Client: How can a small protein grip a site where exposed strand backbone and oily side chains lie among acidic residues? It has to cover the oily parts while satisfying polar groups that would otherwise bond to water. The target is an ASCH domain protein from Bacillota, and the design is a 70-residue minibinder.

Target: MEDLKSWLEQAGEPVEETCFVPGEAPQFPYIVFLDTVERVGGDTKNMAKQHSVAVERYSDGPEDNLQLEALFDKQAIKYTKDRQWLSNEECFLTIYNFEIFEREVL

Starting binder: GRIRVTGIEGVPEEMRPIAYQIAELMVQLARDPGNWAIRRELQDLLAELRQAMRNLGLTKPVRFTVEIDQ

Folding the sequences together gives this model.
Amino acid sequence: MEDLKSWLEQAGEPVEETCFVPGEAPQFPYIVFLDTVERVGGDTKNMAKQHSVAVERYSDGPEDNLQLEALFDKQAIKYTKDRQWLSNEECFLTIYNFEIFEREVL
Amino acid sequence: GRIRVTGIEGVPEEMRPIAYQIAELMVQLARDPGNWAIRRELQDLLAELRQAMRNLGLTKPVRFTVEIDQ
Repeated sequence: MEDLKSWLEQAGEPVEETCFVPGEAPQFPYIVFLDTVERVGGDTKNMAKQHSVAVERYSDGPEDNLQLEALFDKQAIKYTKDRQWLSNEECFLTIYNFEIFEREVL
Repeated sequence: GRIRVTGIEGVPEEMRPIAYQIAELMVQLARDPGNWAIRRELQDLLAELRQAMRNLGLTKPVRFTVEIDQ
């Protein structure tokens, strides 16, 4: 998986890392993701990067994007799923959290 | 370790303090992903970031990745 944005866009909804440009913020539903990276391993020769990813889907209604969840399932990703209502935004926020490991070459 | 924000150079200097606050919460969330209090605070800051972008008339996305230093 070379790029988280491109991968998540396969769910068929607009995707952006961190924050959409305000004048170009899409209508619901849309997806924002947060990527936190930590190097893991005992030495520099065998380092892996751990990505802690939070995928946030904003939507008018409570229905899930099954294409998005299929992306996770196809990669056998174990994720948590939580939903809340955002009163200020007047939308549902569905949040998926998971970890991906990326082996550093060389 | 310290945190590093990749992409911070694309964030206007006026917005960098809030970007670092967001980055700190992202680290906390990565270590406690079920914590809705952290998540709520993070969403509030992201909304503030969005409003600041609107006030400055930004036309480019503000994107950054948080790295936890070795």

Consultant: The binder pairs its second strand with the target's backbone at D35 and V37, and lays two helices over the neighbouring surface. Nothing here is measured in a lab: every structure and effect is a computed prediction.

Client: Take that design as the incumbent, which each mutant builds on and must beat to replace. K to R at position 60: good idea or bad for binding?

Consultant: Bad idea; predicted binding drops. This loop lysine only grazes target V21, yet with arginine the binder has no reliable placement. The charge is unchanged, and so faint a contact doesn't explain the loss.

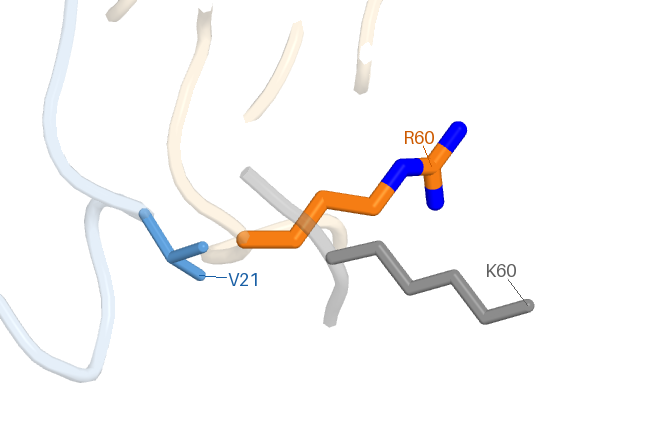
K to R at position 60 near target V21, overlaid on the earlier pose, with the old side chain gray, the new orange and target residues blue. In every panel, a dashed line is a polar contact in that particular model; the text counts only contacts that most of the models share.

Client: After F to T at position 64, does the binder bind more or less avidly?

Consultant: Less avidly, the prediction suggests. F64, on the second strand, rests against target T18 and makes a backbone hydrogen bond to it. Threonine leaves the complex uncertain, perhaps because it is too small and polar to supply that packing.

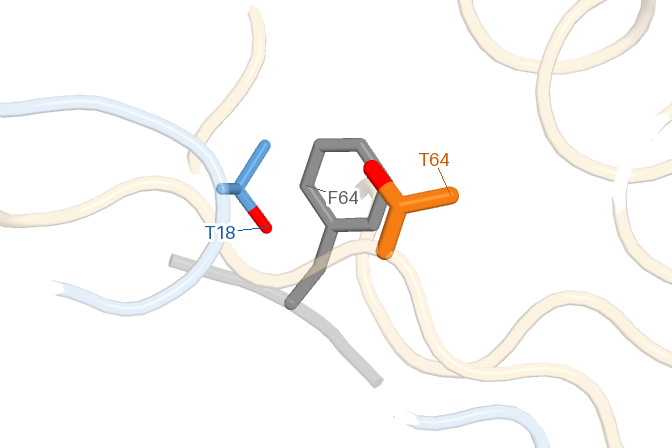
F to T at position 64, beside target T18.

Client: Predict the consequence of R to V at position 50 for target engagement.

Consultant: Probably no change in modelled engagement, so the incumbent stays. This second-helix position trades a salt bridge with target E89 for packing on target P22. Binder W36 and R39 gain contacts while binder L42 and Q43 lose theirs, so the effects may cancel.

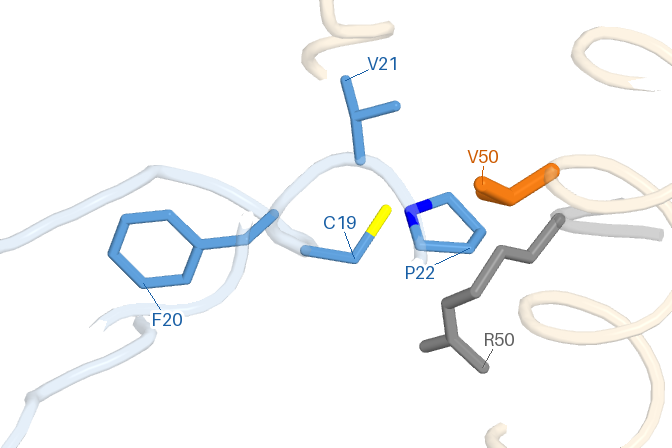
R to V at position 50 near target C19 through P22, with the old binder overlaid on the new pose.

Client: Does binding rise after M to K at position 26?

Consultant: No, it is predicted to fall. M26, on the first helix, lies against target L34, and the mutant finds no convincing fit. Lysine has similar reach but probably brings a charge into a greasy contact.

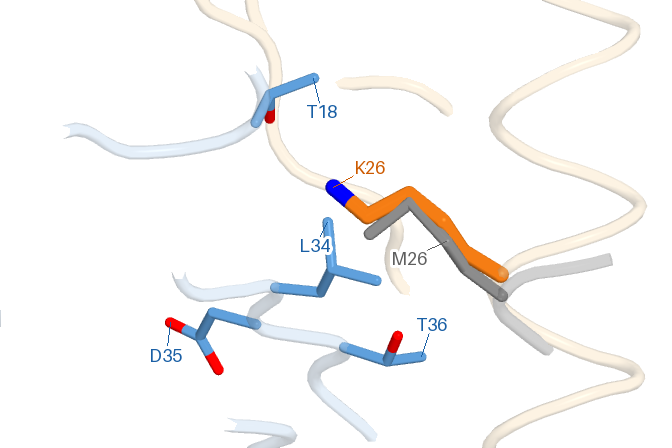
M to K at position 26, near target T18, L34, D35 and T36.

Client: Would A to W at position 47 be worth keeping?

Consultant: No, predicted binding declines sharply. The second-helix alanine just brushes target E89, and with tryptophan the docking becomes unclear. There may be no room for so large a ring.

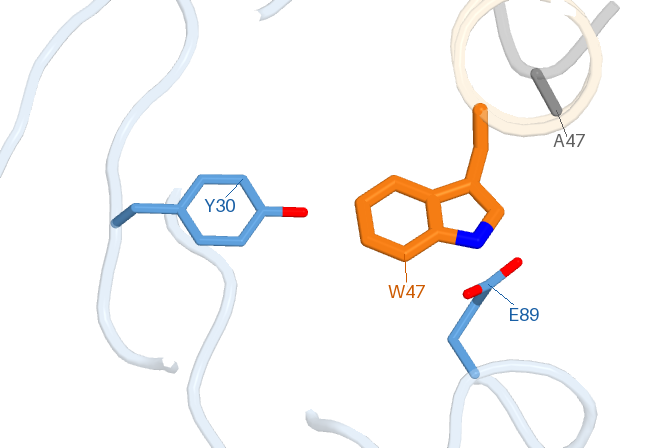
A to W at position 47, near target Y30 and E89.

Client: V to T at position 66: good idea or bad?

Consultant: Bad idea; computed binding drops steeply. V66 pairs with the backbone of target D35 and V37 and sits against target T36. Threonine has nearly the same shape, yet yields no dependable complex. Replacing a methyl with a hydroxyl plausibly buries an unpartnered polar group.

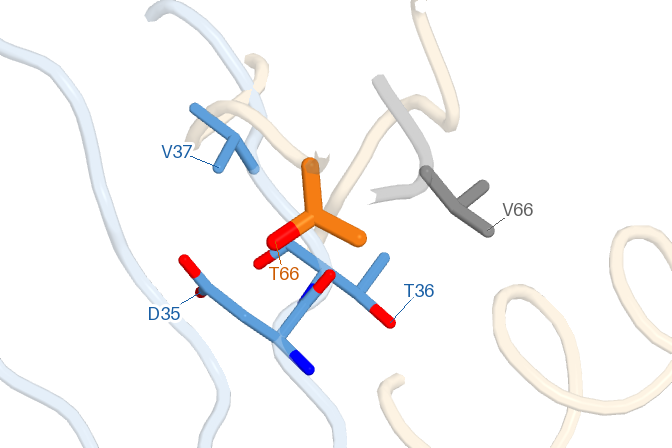
V to T at position 66, overlaid on the earlier pose beside target D35, T36 and V37.

Client: With M to S at position 26, is binding more or less avid?

Consultant: Far less avid, by prediction. Where methionine meets target L34, serine gives no settled arrangement. It is probably too short and polar to cover that leucine.

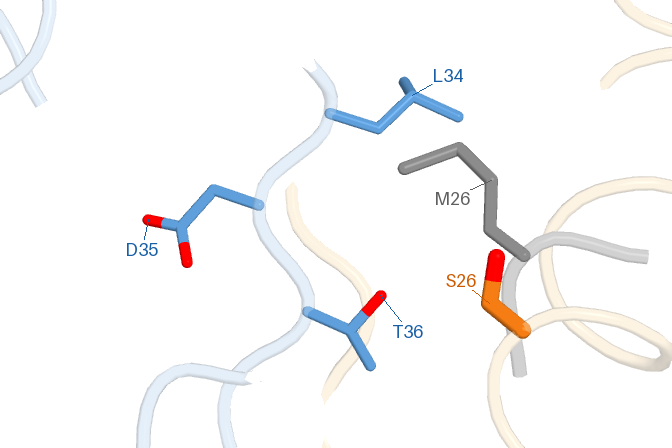
M to S at position 26, near target L34, D35 and T36.

Client: What should R to M at position 39 do to engagement?

Consultant: Expect much weaker engagement. The binder's R39, on the second helix, leans on target I95, and the mutant cannot be placed with confidence. Methionine could offer similar packing, so the missing charge may matter, with target E56 nearby.

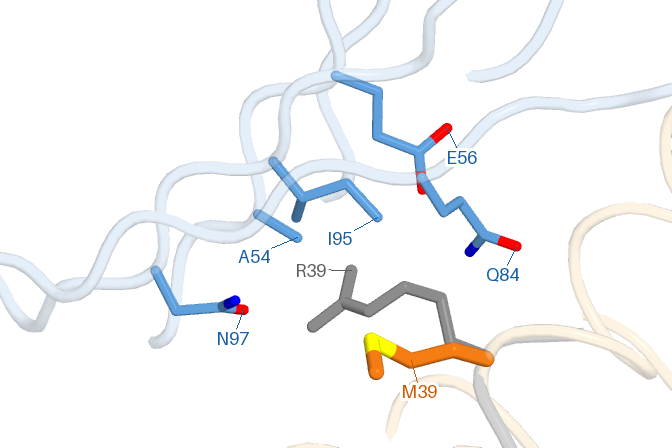
R to M at position 39, overlaid on the earlier pose near target E56, Q84 and I95.

Client: Tell me whether binding rises after M to V at position 26.

Consultant: No, it falls a long way in the prediction, with no clear binding mode. Valine is hydrophobic but short and branched, so oiliness alone seems insufficient. Reaching target L34 may take methionine's length and nonpolar tip together.

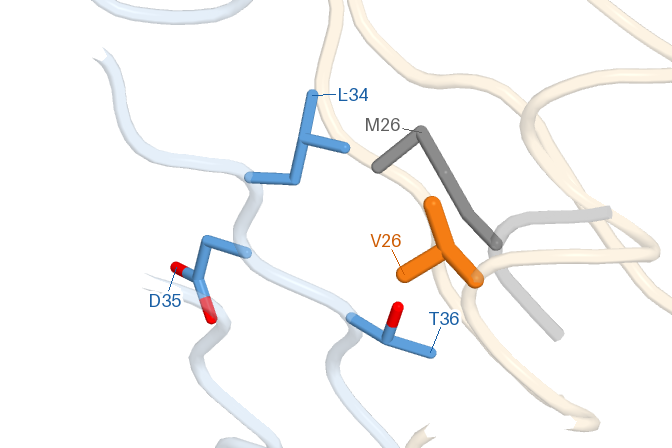
V in place of M at position 26, beside target L34, D35 and T36.

Client: If F to L at position 64 were adopted, would it be worth keeping?

Consultant: Yes, predicted binding improves, and this mutant becomes the incumbent. Leucine retains both the backbone hydrogen bond and the packing at target T18. Binder Q43 loses target L93 and binder R50 loses target E89, so the contacts don't explain the gain. A smaller, still hydrophobic side chain may simply fit better.

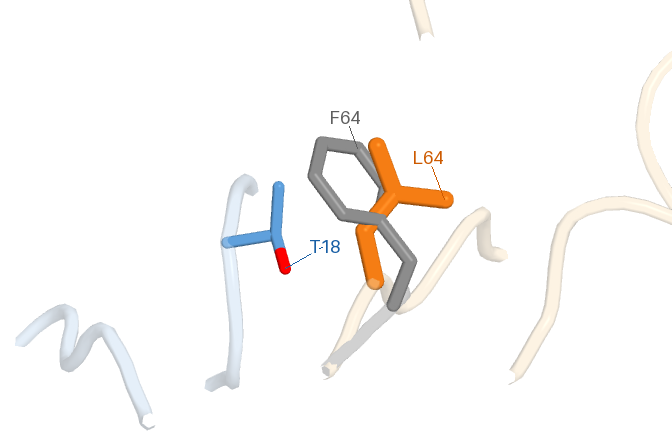
F to L at position 64, beside target T18.

Client: Is L to I at position 58 a good idea or a bad one?

Consultant: A good one; computed affinity rises, and the change carries forward. Either side chain in this loop only skims target V21, so the contacts offer no reason.

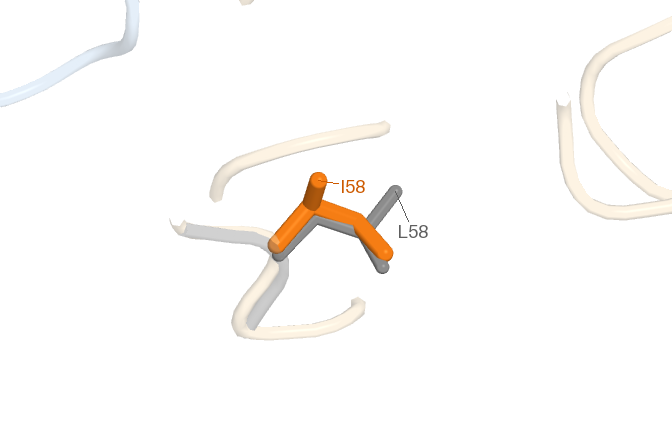
L to I at position 58, with no target residue close enough to draw.

Client: After W to F at position 36, does it bind more or less avidly?

Consultant: Apparently neither; predicted binding looks unchanged, and tryptophan stays. From the second helix, W36 covers target D82, Q84 and I95, whereas phenylalanine holds no consistent contact. Binder Q43 gains a hydrogen bond to target E56 and binder R63 settles against target E16, which may compensate.

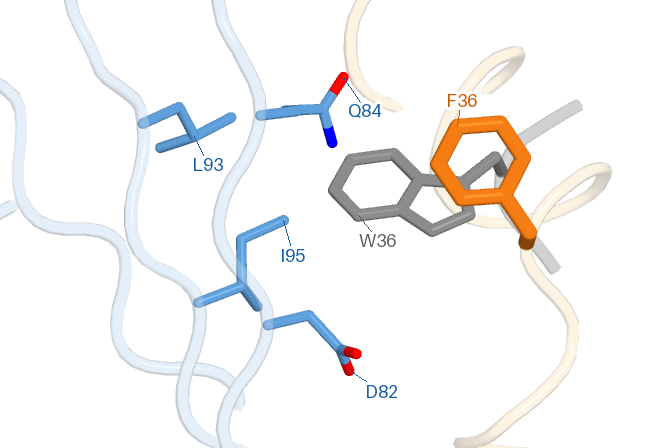
W to F at position 36, near target D82, Q84, L93 and I95.

Client: Predict what L to G at position 64 does to engagement.

Consultant: Much weaker engagement is expected. Leucine's fit against target T18 gives way to an unresolved complex. Glycine removes the side chain and makes the backbone more flexible, which probably unsettles the strand.

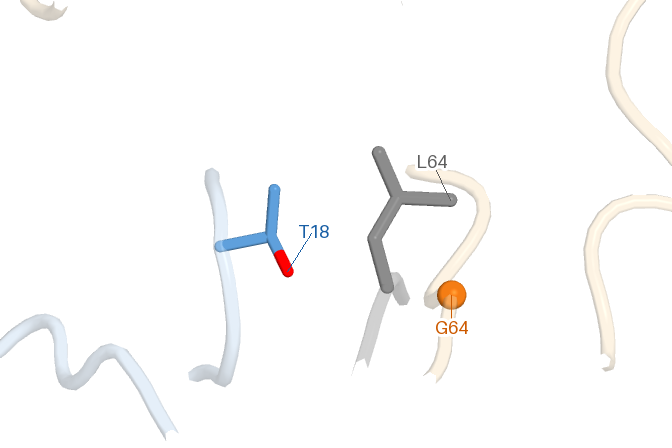
L to G at position 64, overlaid on the earlier pose beside target T18.

Client: Does binding go up with L to K at position 49?

Consultant: No, modelled binding falls heavily, and no trustworthy pose emerges. L49, on the second helix, hardly reaches target C19. The harm may instead come from putting a charge into the binder's own hydrophobic packing.

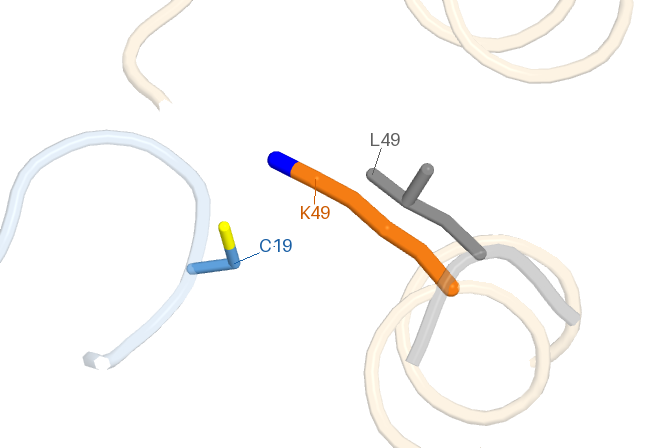
L to K at position 49, near target C19.

Client: Would T to V at position 65 earn its place?

Consultant: Not especially; predicted binding barely changes, so threonine remains. On the second strand it hydrogen-bonds to target E17 and presses on target D35. Valine makes only glancing contacts, and binder E67 loses its salt bridge to the target's R39. These interactions seem dispensable here.

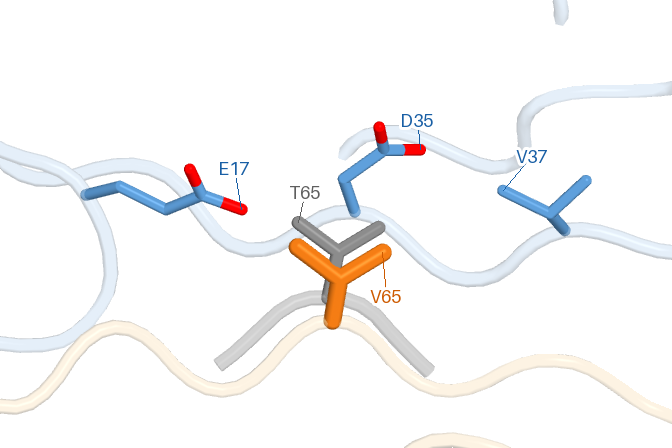
T to V at position 65, near target E17, D35 and V37.

Client: L to I at position 46: good idea or bad?

Consultant: Good idea; predicted affinity rises greatly, making this the incumbent. Leucine, on the second helix, scarcely meets target T18, while isoleucine nestles against target C19. Binder R50 also gains a hydrogen bond to the backbone of target F20, and binder Q70 reaches target E38. Moving the branch nearer the backbone may seat the helix better against the target's loop.

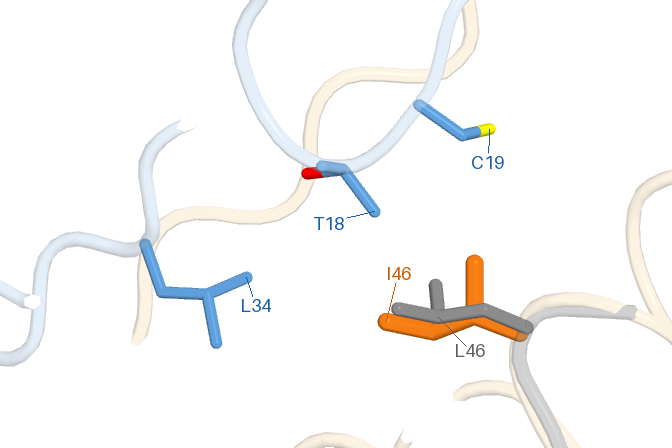
L to I at position 46, near target T18, C19 and L34.

Client: On this incumbent, does K to R at position 60 make binding more or less avid?

Consultant: Apparently neither; computed binding holds level, and lysine stays. Both residues graze target V21, though binder Q70 slips off target E38. The same change hurts the starting design, so its effect seems to depend on the surrounding sequence.

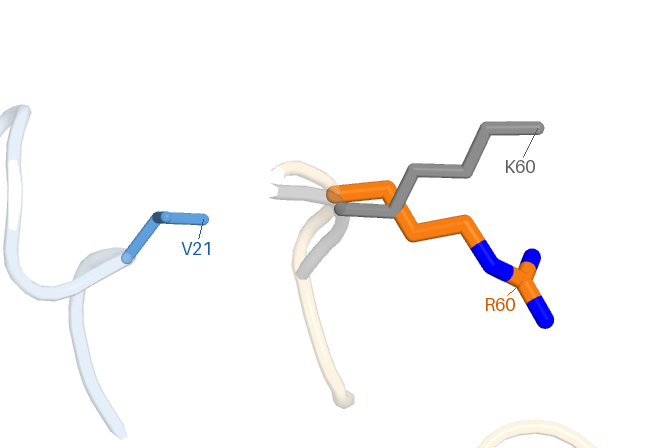
K to R at position 60, beside target V21.

Client: What do you predict for engagement after V to I at position 5?

Consultant: Stronger engagement is predicted, and the incumbent takes this change. Neither residue, on the first strand, keeps contact with the target. However, binder Q43 gains hydrogen bonds to target E56 and Y58, and binder P61 meets target E16. The extra carbon may adjust internal packing and so reposition the binding face.

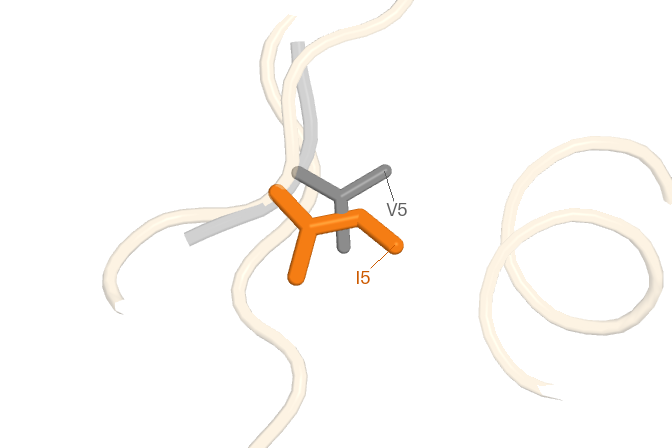
V to I at position 5, with no target residue near enough to draw.

Client: Determine whether binding rises after L to A at position 49.

Consultant: No, predicted binding falls sharply. Alanine touches target F20 and binder R63 meets target K5, but binder R50 loses its packing on target C19 and P22 and its bond to the F20 backbone. Together with the lysine result, this suggests that leucine's hydrophobic bulk holds the helix in position.

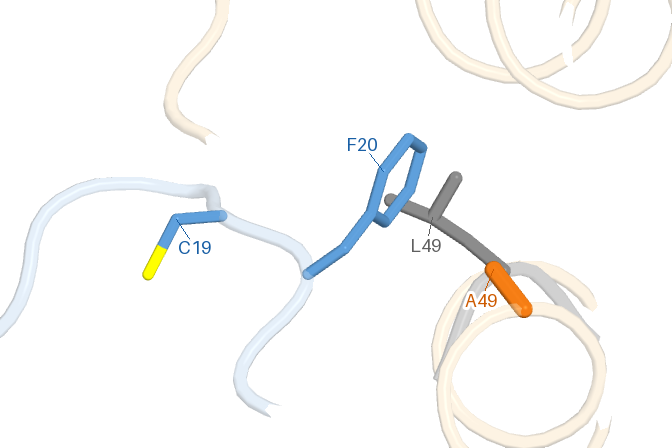
L to A at position 49, near target C19 and F20.

Client: Which design comes out best overall?

Consultant: The one combining F to L at position 64, L to I at position 58, L to I at position 46 and V to I at position 5. It is predicted to bind far better than the start, with a confidently modelled interface.

Final binder: GRIRITGIEGVPEEMRPIAYQIAELMVQLARDPGNWAIRRELQDLIAELRQAMRNLGITKPVRLTVEIDQ

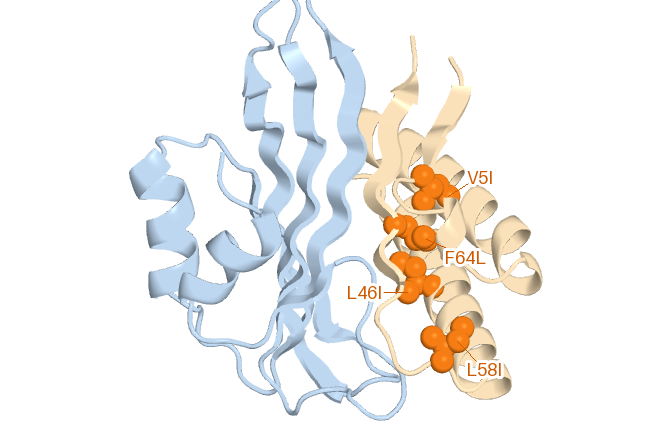
The final complex, with the target pale blue, the binder pale orange and the side chains that differ from the start as orange spheres.

Client: So what does this target want from a binder?

Consultant: The predictions favor a strand that pairs with target D35 and V37 through binder V66 and I68, with hydrophobic packing alongside. That means nonpolar valine at 66 against target T36, leucine at 64 against target T18, long methionine at 26 against target L34, and isoleucine at 46 against target C19. Leucine at 49 and isoleucine at 5 and 58 are favored too, probably as support for the binder's shape.

Among polar residues, they favor arginine at binder position 39, which in the final model forms a salt bridge with target E56. Binder Q43 bonds to target E56 and Y58, though no mutant isolates its contribution. Binder positions 36, 50 and 65 each tolerate the one substitution tried.

The predictions argue against lysine or shorter side chains at 26 and 49, threonine at 64 or 66, glycine at 64, a bulky ring at 47, and methionine in place of the charge at 39. Every predicted gain comes from a modest reshaping of a side chain that is already hydrophobic.